# Designing a minibinder against a Streptomyces ester cyclase

The target is an ester cyclase from Streptomyces, or possibly one domain of it: MANDAIPGKAHMAEPGTEEQVPDPAEVVRRVVACFNAGEFDPSLFAADVVDHVAPPGTPPGPAGWRYKWESMRAAFSDLRSTIEETVVSGDLVCNRHTVRGTHTGDFMGVPGTGRTFEVLALDMLRVRDGQIVEHWAVNDLLSLVAQLGLELPGPGSD

The starting design is a minibinder of 94 residues: DRDRERERFRIRVRRRDGDRVEIDLFVEFRKDEDGKRRLIKAFIVVRSDKSLPNALALALPFPPGDADKDLEKLKEFVRDLAEELERRRDRDRD

Structure prediction before any mutation:
């Protein structure tokens, strides 16, 4: 009788090897849960994580992420992001978010107005070995500024 | 990367409550194969004496135009923000 063993592939060694690394979408959901809880878990980020939308002067790596979130929480209270849809392709996770908060601290030089906001955000994250390694994002800035009642000209307008 | 150029445009203002505010516009350009530069990133970073800095990535003008004209539009936005911060009286009574 022929042996049922399948030769050749190393992944044949362990049935559970496919699930030792968290699903990329789950890693991102954990990051959003931390954001919503007012917490920060640096283990969710690679030490050399790159944020392509980090402004100049942002600390590199996970410290930059912490810095960005602290800056946001200093300007806005009750910050909450809801993932509305997720698309996964390989190691890339793309999300459509609704982000909410209240303008209670300085934002763009304007002291808190007490107004609330709800805006669209889209992001794309690369996840490897259970950690975020790259991030891109676009936020609906015009809607944010309008909702906060700030009298600012639109970027790129005359 | 060697086709990337960066510039900073800065305005400092004082709000009516006395706080000093510094507004930086950071931009990044990339040269195309014809040697013309194109604006590819823009950020505003605002620092004040009384708060953590905050920043926004700015949408670039669309459709893309002359890089110098696009940059001038962003500088005008920064100038307008600076003027608004000087005039704004949004303390308790705003």

The site on the target is made mostly of loops. One runs from Val53 to Pro56, a second includes Asp106, Phe107, Met108, Gly109, Val110 and Pro111, and a third runs from Leu150 to Pro153. Target helices contribute Glu70, Ser71 and Leu141, among others. The binder meets this surface with its strands, its loops and a helix.

All structures and binding changes described here come from calculation, not experiment. Each mutant is made from the best design so far, called the template, and is compared with it.

## The binder's helix

What happens with glutamate in place of Asp80, tryptophan in place of Leu81 and arginine in place of Glu84? Asp80 rests against the target's Pro153, Leu81 only grazes its Met108 and Leu152, and Glu84 lies near its similarly charged Glu151.

Result: The mutant is predicted to improve binding and becomes the template. Glu80 still meets Pro153. Trp81 hydrogen-bonds to the Met108 backbone and lies against Met108, Leu150 and Pro153, while Arg84 hydrogen-bonds to the Glu151 backbone and touches Pro153. Better filling of a nonpolar space and relief of charge repulsion are both plausible reasons, but no single change can be credited.

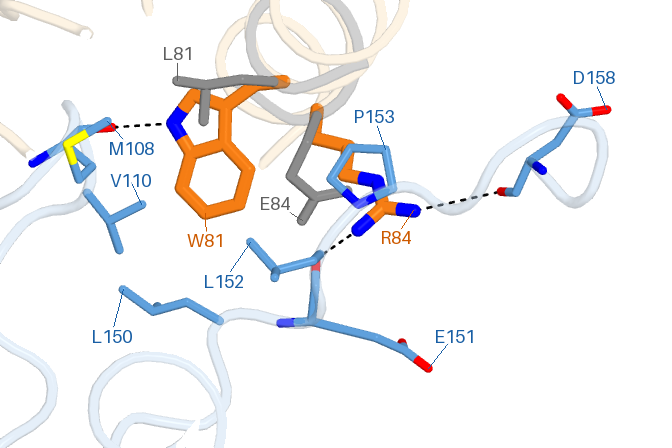
Tryptophan in place of Leu81 and arginine in place of Glu84 near the target's Met108 and Leu150 to Pro153, with old side chains gray, new ones orange and target residues blue. Dashes in these pictures mark polar contacts in a single prediction; some don't hold up in repeat predictions, and the text doesn't count them.

## The strands and their neighbors

How does the binder fare with methionine in place of Phe26, tyrosine in place of Lys41 and valine in place of Leu58? Phe26 sits against the target's Pro56, while Lys41 and Leu58 only brush the target's His52 and Leu141, respectively.

Result: The mutant scores far below the template, which stays. No reliable bound arrangement emerges, so new contacts cannot be read. Losing the ring beside Pro56 may matter, but the other changes could also be responsible.

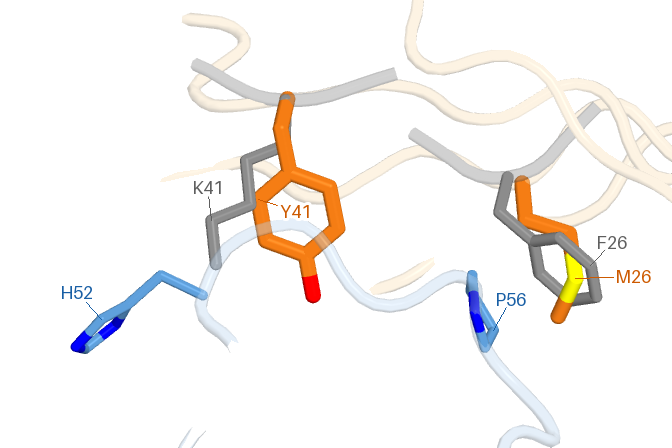
Methionine in place of Phe26 and tyrosine in place of Lys41, with the target's Pro56 and His52.

What does tryptophan do in place of Phe43? This strand 3 residue lies along the target's Val53, Ala54, Pro55 and Pro56.

Result: The change is predicted to improve binding and is carried forward. Trp43 rests on Pro55 and Pro56, although the binder's Trp81 loses touch with the target's Leu150. Proline rings stack well against aromatic faces, so the broader indole may cover this pair better.

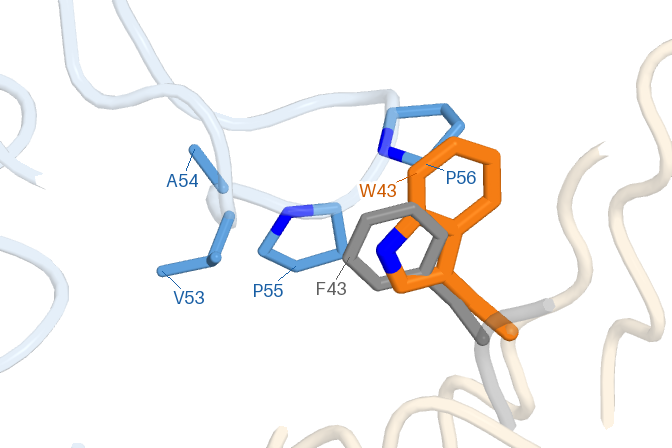
Tryptophan in place of Phe43, beside the target's Val53 to Pro56.

What follows from aspartate in place of Arg15, leucine in place of Trp43 and glutamine in place of Leu85? Arg15 forms a salt bridge with the target's Asp106, hydrogen-bonds to its Gly109 backbone and touches its Pro111. Trp43 covers the proline pair, and Leu85 meets Gly109.

Result: This combination is predicted to impair binding severely and is dropped. The binder cannot be placed with confidence. A charge reversal, a lost ring and a more polar helix residue arrive together, so this mutant cannot separate their effects.

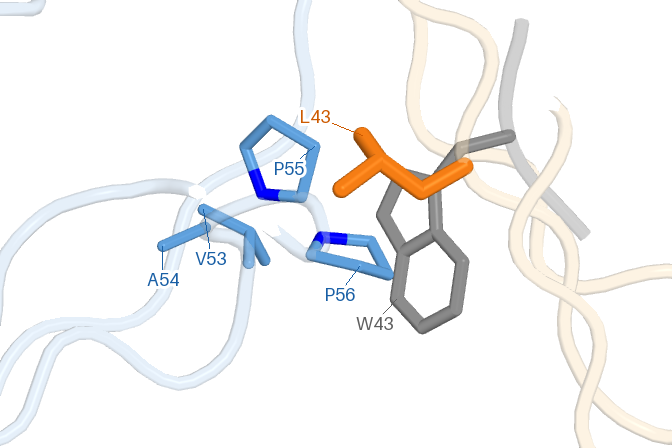
Leucine in place of Trp43, laid onto the template's pose beside the target's Val53 to Pro56.

What about threonine in place of Trp43, the strand residue that lies over the target's Pro55 and Pro56?

Result: The mutant scores below the template, and tryptophan stays. Thr43 reaches Pro56 but no longer Pro55. A short, partly polar side chain probably cannot replace the flat surface of the indole.

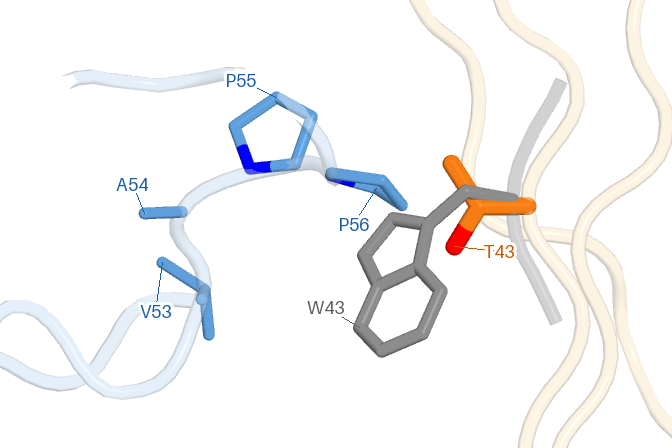
Threonine in place of Trp43, with the target's Val53 to Pro56.

## Around the target's Asp106, Pro56 and Met108

What is the effect of aspartate in place of Arg15 alone? From strand 1, the arginine engages the target's Asp106, Gly109 and Pro111.

Result: The change is predicted to impair binding greatly and is not kept. Asp15 makes no lasting contact, and the binder shifts. Its Asn54 gains contact with the target's Met108, but its Ser48 loses a hydrogen bond to Asp106. The likely cause is that a long, positive partner for Asp106 gives way to a short side chain of the same charge as that aspartate.

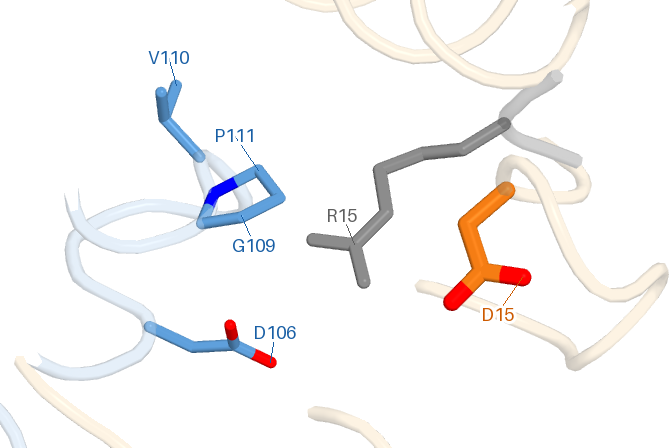
Aspartate in place of Arg15, near the target's Asp106, Gly109, Val110 and Pro111.

How does asparagine perform in place of Phe26, the strand 2 residue against the target's Pro56?

Result: It scores below the template, so phenylalanine remains. Asn26 still touches Pro56, and the binder's Trp81 regains the target's Leu150. A small polar amide is presumably a poorer partner for proline than an aromatic ring, even when the contact survives.

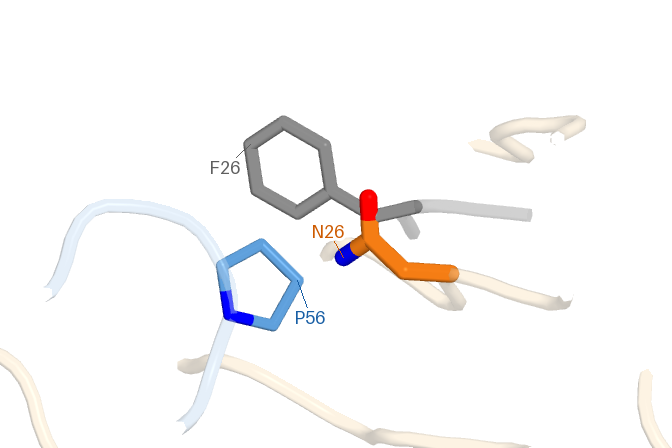
Asparagine in place of Phe26, next to the target's Pro56.

What comes of tryptophan in place of Leu56? This binder residue on strand 4 nestles against the target's Met108 and Leu141.

Result: The mutant is predicted to impair binding and is set aside. Trp56 touches the same residues, so the contacts do not explain the loss. The rigid ring may fit this space less comfortably than leucine.

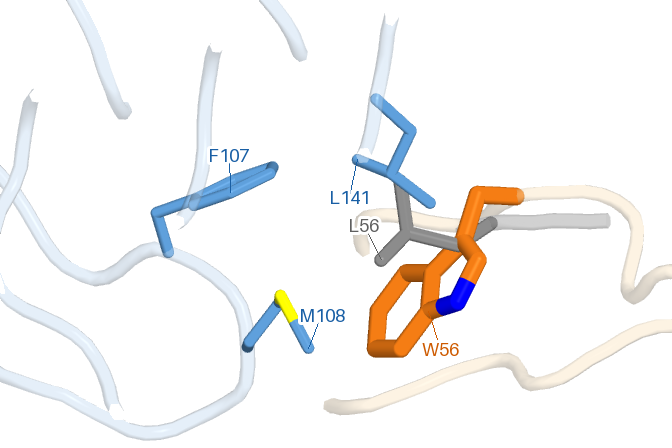
Tryptophan in place of Leu56, among the target's Phe107, Met108 and Leu141.

## Strand 3, the loops and the helix

What happens with leucine in place of Val45, leucine in place of Val46 and lysine in place of Arg88? Val45 just grazes the target's Pro56, Val46 rests on its Met108, and Arg88 lies against its Val110.

Result: The mutant falls far below the template in score and is discarded. Both leucines keep the contacts of the valines, but Lys88 has no stable partner. Elsewhere, the binder's Arg15, Ser48 and Leu52 lose their contacts with the target's Pro111, Asp106 and Glu70, respectively. The binder's Lys41 gains a hydrogen bond to the target's His52 backbone, and its Asn54 meets Met108. These modest substitutions seem to unsettle a wide area, though none can be singled out.

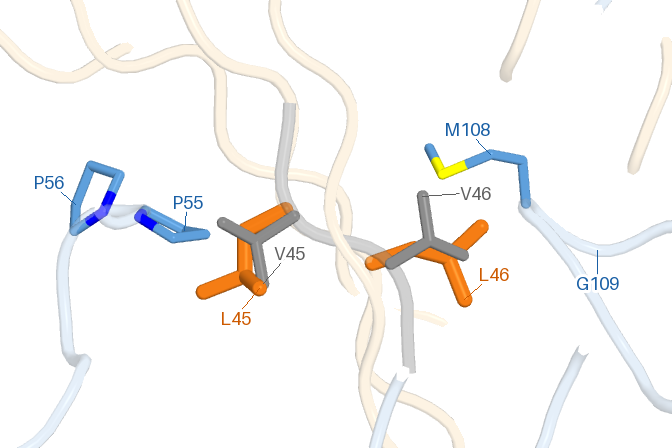
Leucine in place of Val45 and of Val46, with the target's Pro55, Pro56, Met108 and Gly109.

What about isoleucine in place of Pro53, methionine in place of Glu80 and histidine in place of Arg84? The binder's Pro53 touches the target's Tyr67 and hydrogen-bonds through its backbone to the target's Ser71. Glu80 and Arg84 meet the target's Pro153, and Arg84 also touches Glu151 and bonds to its backbone.

Result: Together these changes are predicted to impair binding sharply, and the template stands. Ile53 only skims Tyr67, Ser71 and Ala74. Met80 and His84 still reach Pro153, but the hydrogen bonds to Ser71 and Glu151 disappear, as do the Ser48 bond to Asp106 and the Leu52 contact with Glu70. A looser binder loop and a shorter reach at position 84 could both contribute.

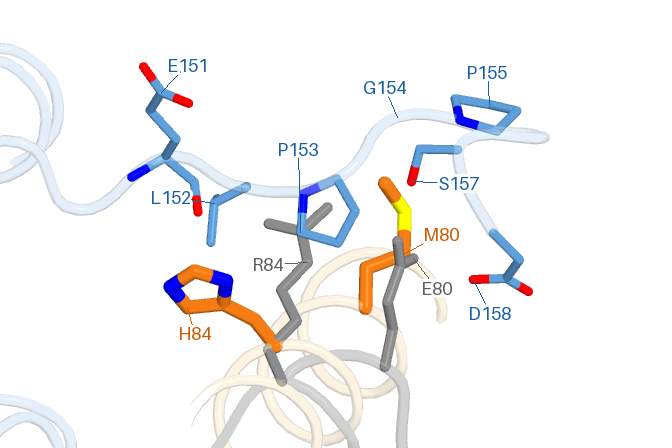
Methionine in place of Glu80 and histidine in place of Arg84, near the target's Glu151, Leu152 and Pro153.

## Along strands 3 and 4

What does leucine do in place of Trp43 when nothing else changes? The tryptophan lies across the target's Pro55 and Pro56.

Result: The mutant scores far below the template and is dropped, with no dependable placement of the binder. Being nonpolar is evidently not enough here, which suggests that a flat ring matters. Why leucine fares worse than the smaller threonine is unexplained.

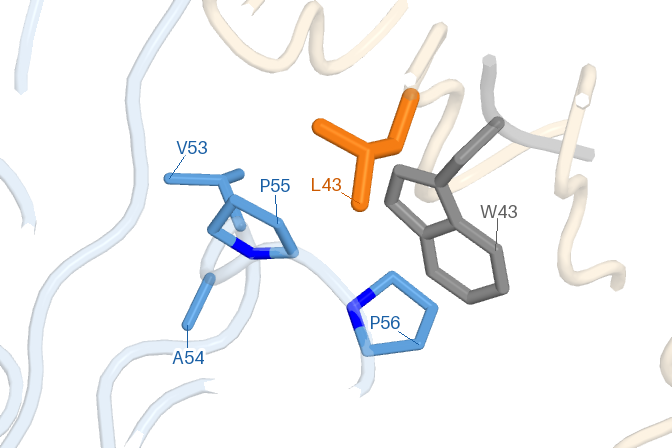
Leucine in place of Trp43, beside the target's Val53 to Pro56.

How does the binder respond to proline in place of Ile44, a strand 3 residue against the target's Met108?

Result: Proline is predicted to impair binding heavily, so isoleucine stays. The bound arrangement becomes uncertain. Proline lacks the backbone NH used in strand pairing, so it may distort the sheet as well as alter the contact with Met108.

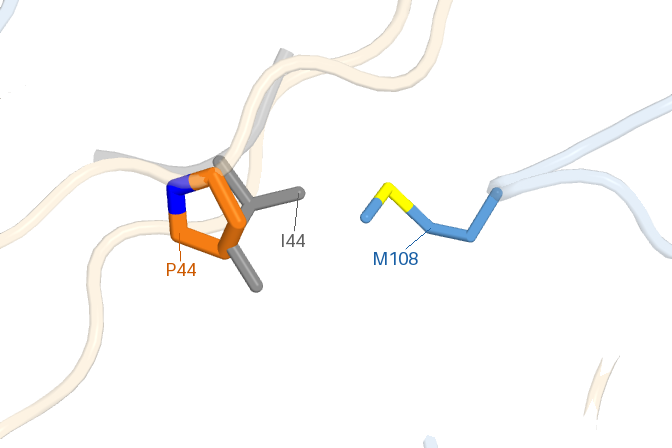
Proline in place of Ile44, with the target's Met108.

What follows from arginine in place of Lys41, tyrosine in place of Trp43 and phenylalanine in place of Leu85? Lys41 has no consistent target partner, Trp43 covers the proline pair, and Leu85 touches the target's Gly109.

Result: The score drops far below that of the template, which is retained. Arg41 finds no lasting partner either, and Tyr43 still meets both prolines. Phe85 touches Gly109 and Val110, while the binder's Arg88 loses Val110. Phe85 may crowd out Arg88, but the smaller ring at position 43 could also contribute.

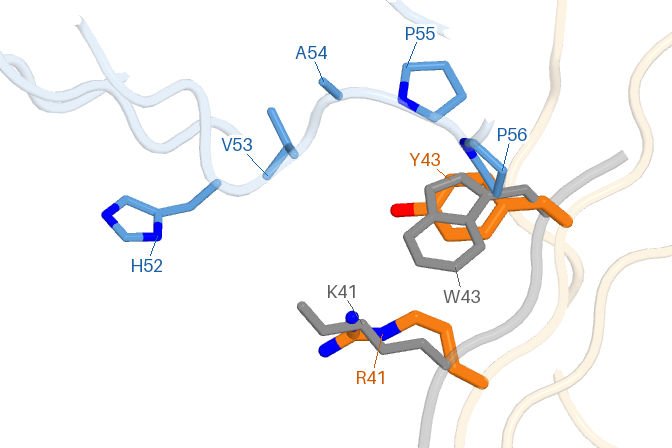
Arginine in place of Lys41 and tyrosine in place of Trp43, along the target's His52 to Pro56.

What is the effect of glutamine in place of Val46, which sits against the target's Met108?

Result: The change is predicted to impair binding severely and is not adopted. No trustworthy complex is obtained. A longer, polar side chain probably suits the methionine poorly, and glutamine also favors strands less than valine does.

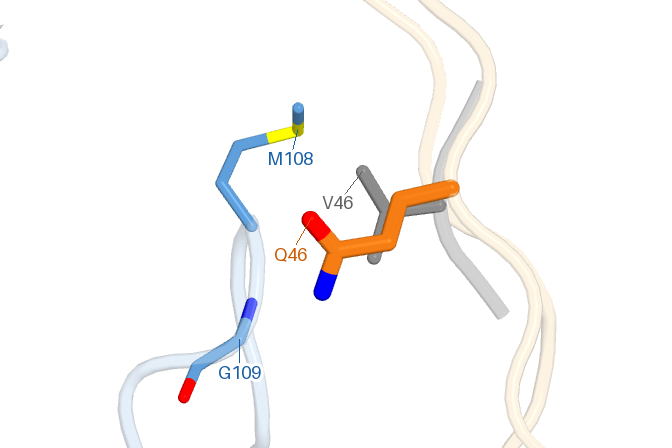
Glutamine in place of Val46, near the target's Met108 and Gly109.

What happens with proline in place of Ala57, a strand 4 residue that only brushes the target's Leu141?

Result: The mutant scores above the template and takes its place. Pro57 now sits firmly against Leu141. Its ring adds nonpolar surface and may also steady the backbone where the strand gives way to a loop.

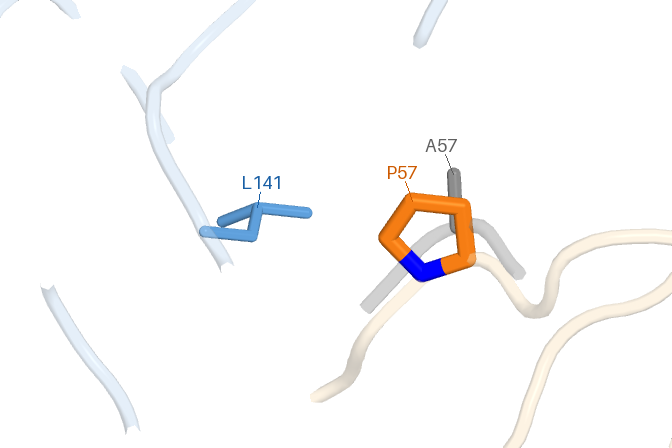
Proline in place of Ala57, beside the target's Leu141.

What does isoleucine do in place of Val46, the strand 3 neighbor of the target's Met108?

Result: It is predicted to impair binding, and valine stays. Ile46 still touches Met108, so the contacts offer no explanation. Every replacement tried here is larger than valine, so limited room is a reasonable guess.

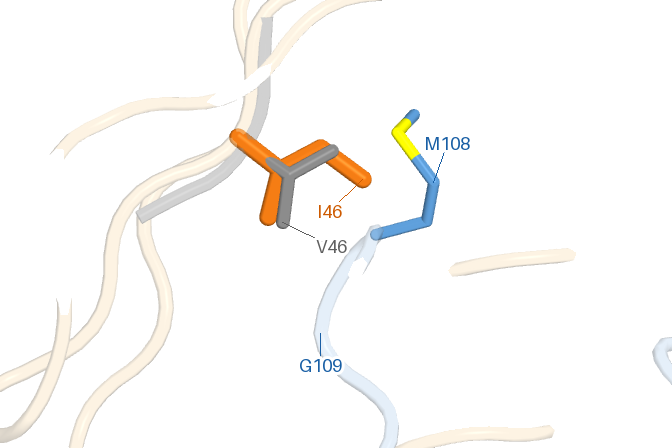
Isoleucine in place of Val46, with the target's Met108 and Gly109.

## The whole interface

The best design carries Trp43, Pro57, Glu80, Trp81 and Arg84. It scores far above the starting design, and its interface is predicted with confidence.

Its sequence is: DRDRERERFRIRVRRRDGDRVEIDLFVEFRKDEDGKRRLIKAWIVVRSDKSLPNALPLALPFPPGDADKDLEKLKEFVREWAERLERRRDRDRD

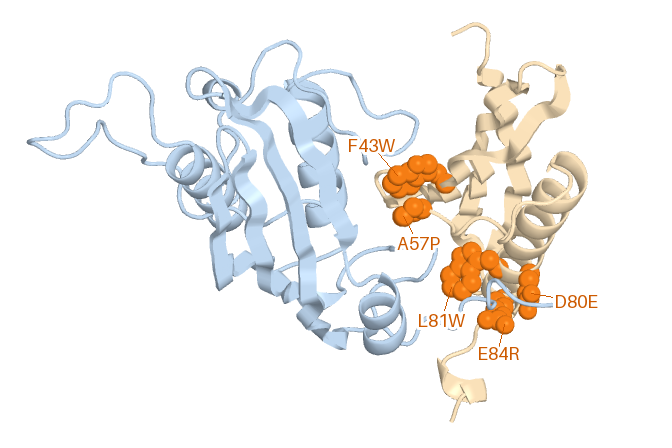
The final complex, with the target pale blue, the binder pale orange and the side chains that differ from the start as orange spheres.

## What this target wants from a binder

The predictions favor aromatic faces against the target's Pro55 and Pro56, with tryptophan at binder position 43 and phenylalanine at 26. Around the target's Met108 and Leu141 they favor closely fitted nonpolar residues: Ile44, Val46, Leu56 and Pro57. The target's Asp106 is best met by a long, positive side chain, Arg15, with Ser48 adding a hydrogen bond.

On the binder's helix, Glu80, Trp81 and Arg84 are favored as a set, covering the target's Pro153 and bonding to the backbone at Met108 and Glu151. The binder's Pro53, Leu85 and Arg88 are reasonable to keep, although they are changed only alongside other residues.

The predictions argue against a negative charge at position 15, nonaromatic residues at 26 or 43, anything longer or more polar than valine at 46, and tryptophan at 56. Proline depends on its setting: it is disfavored within strand 3 at position 44, but favored at the end of strand 4, where it meets the target's Leu141.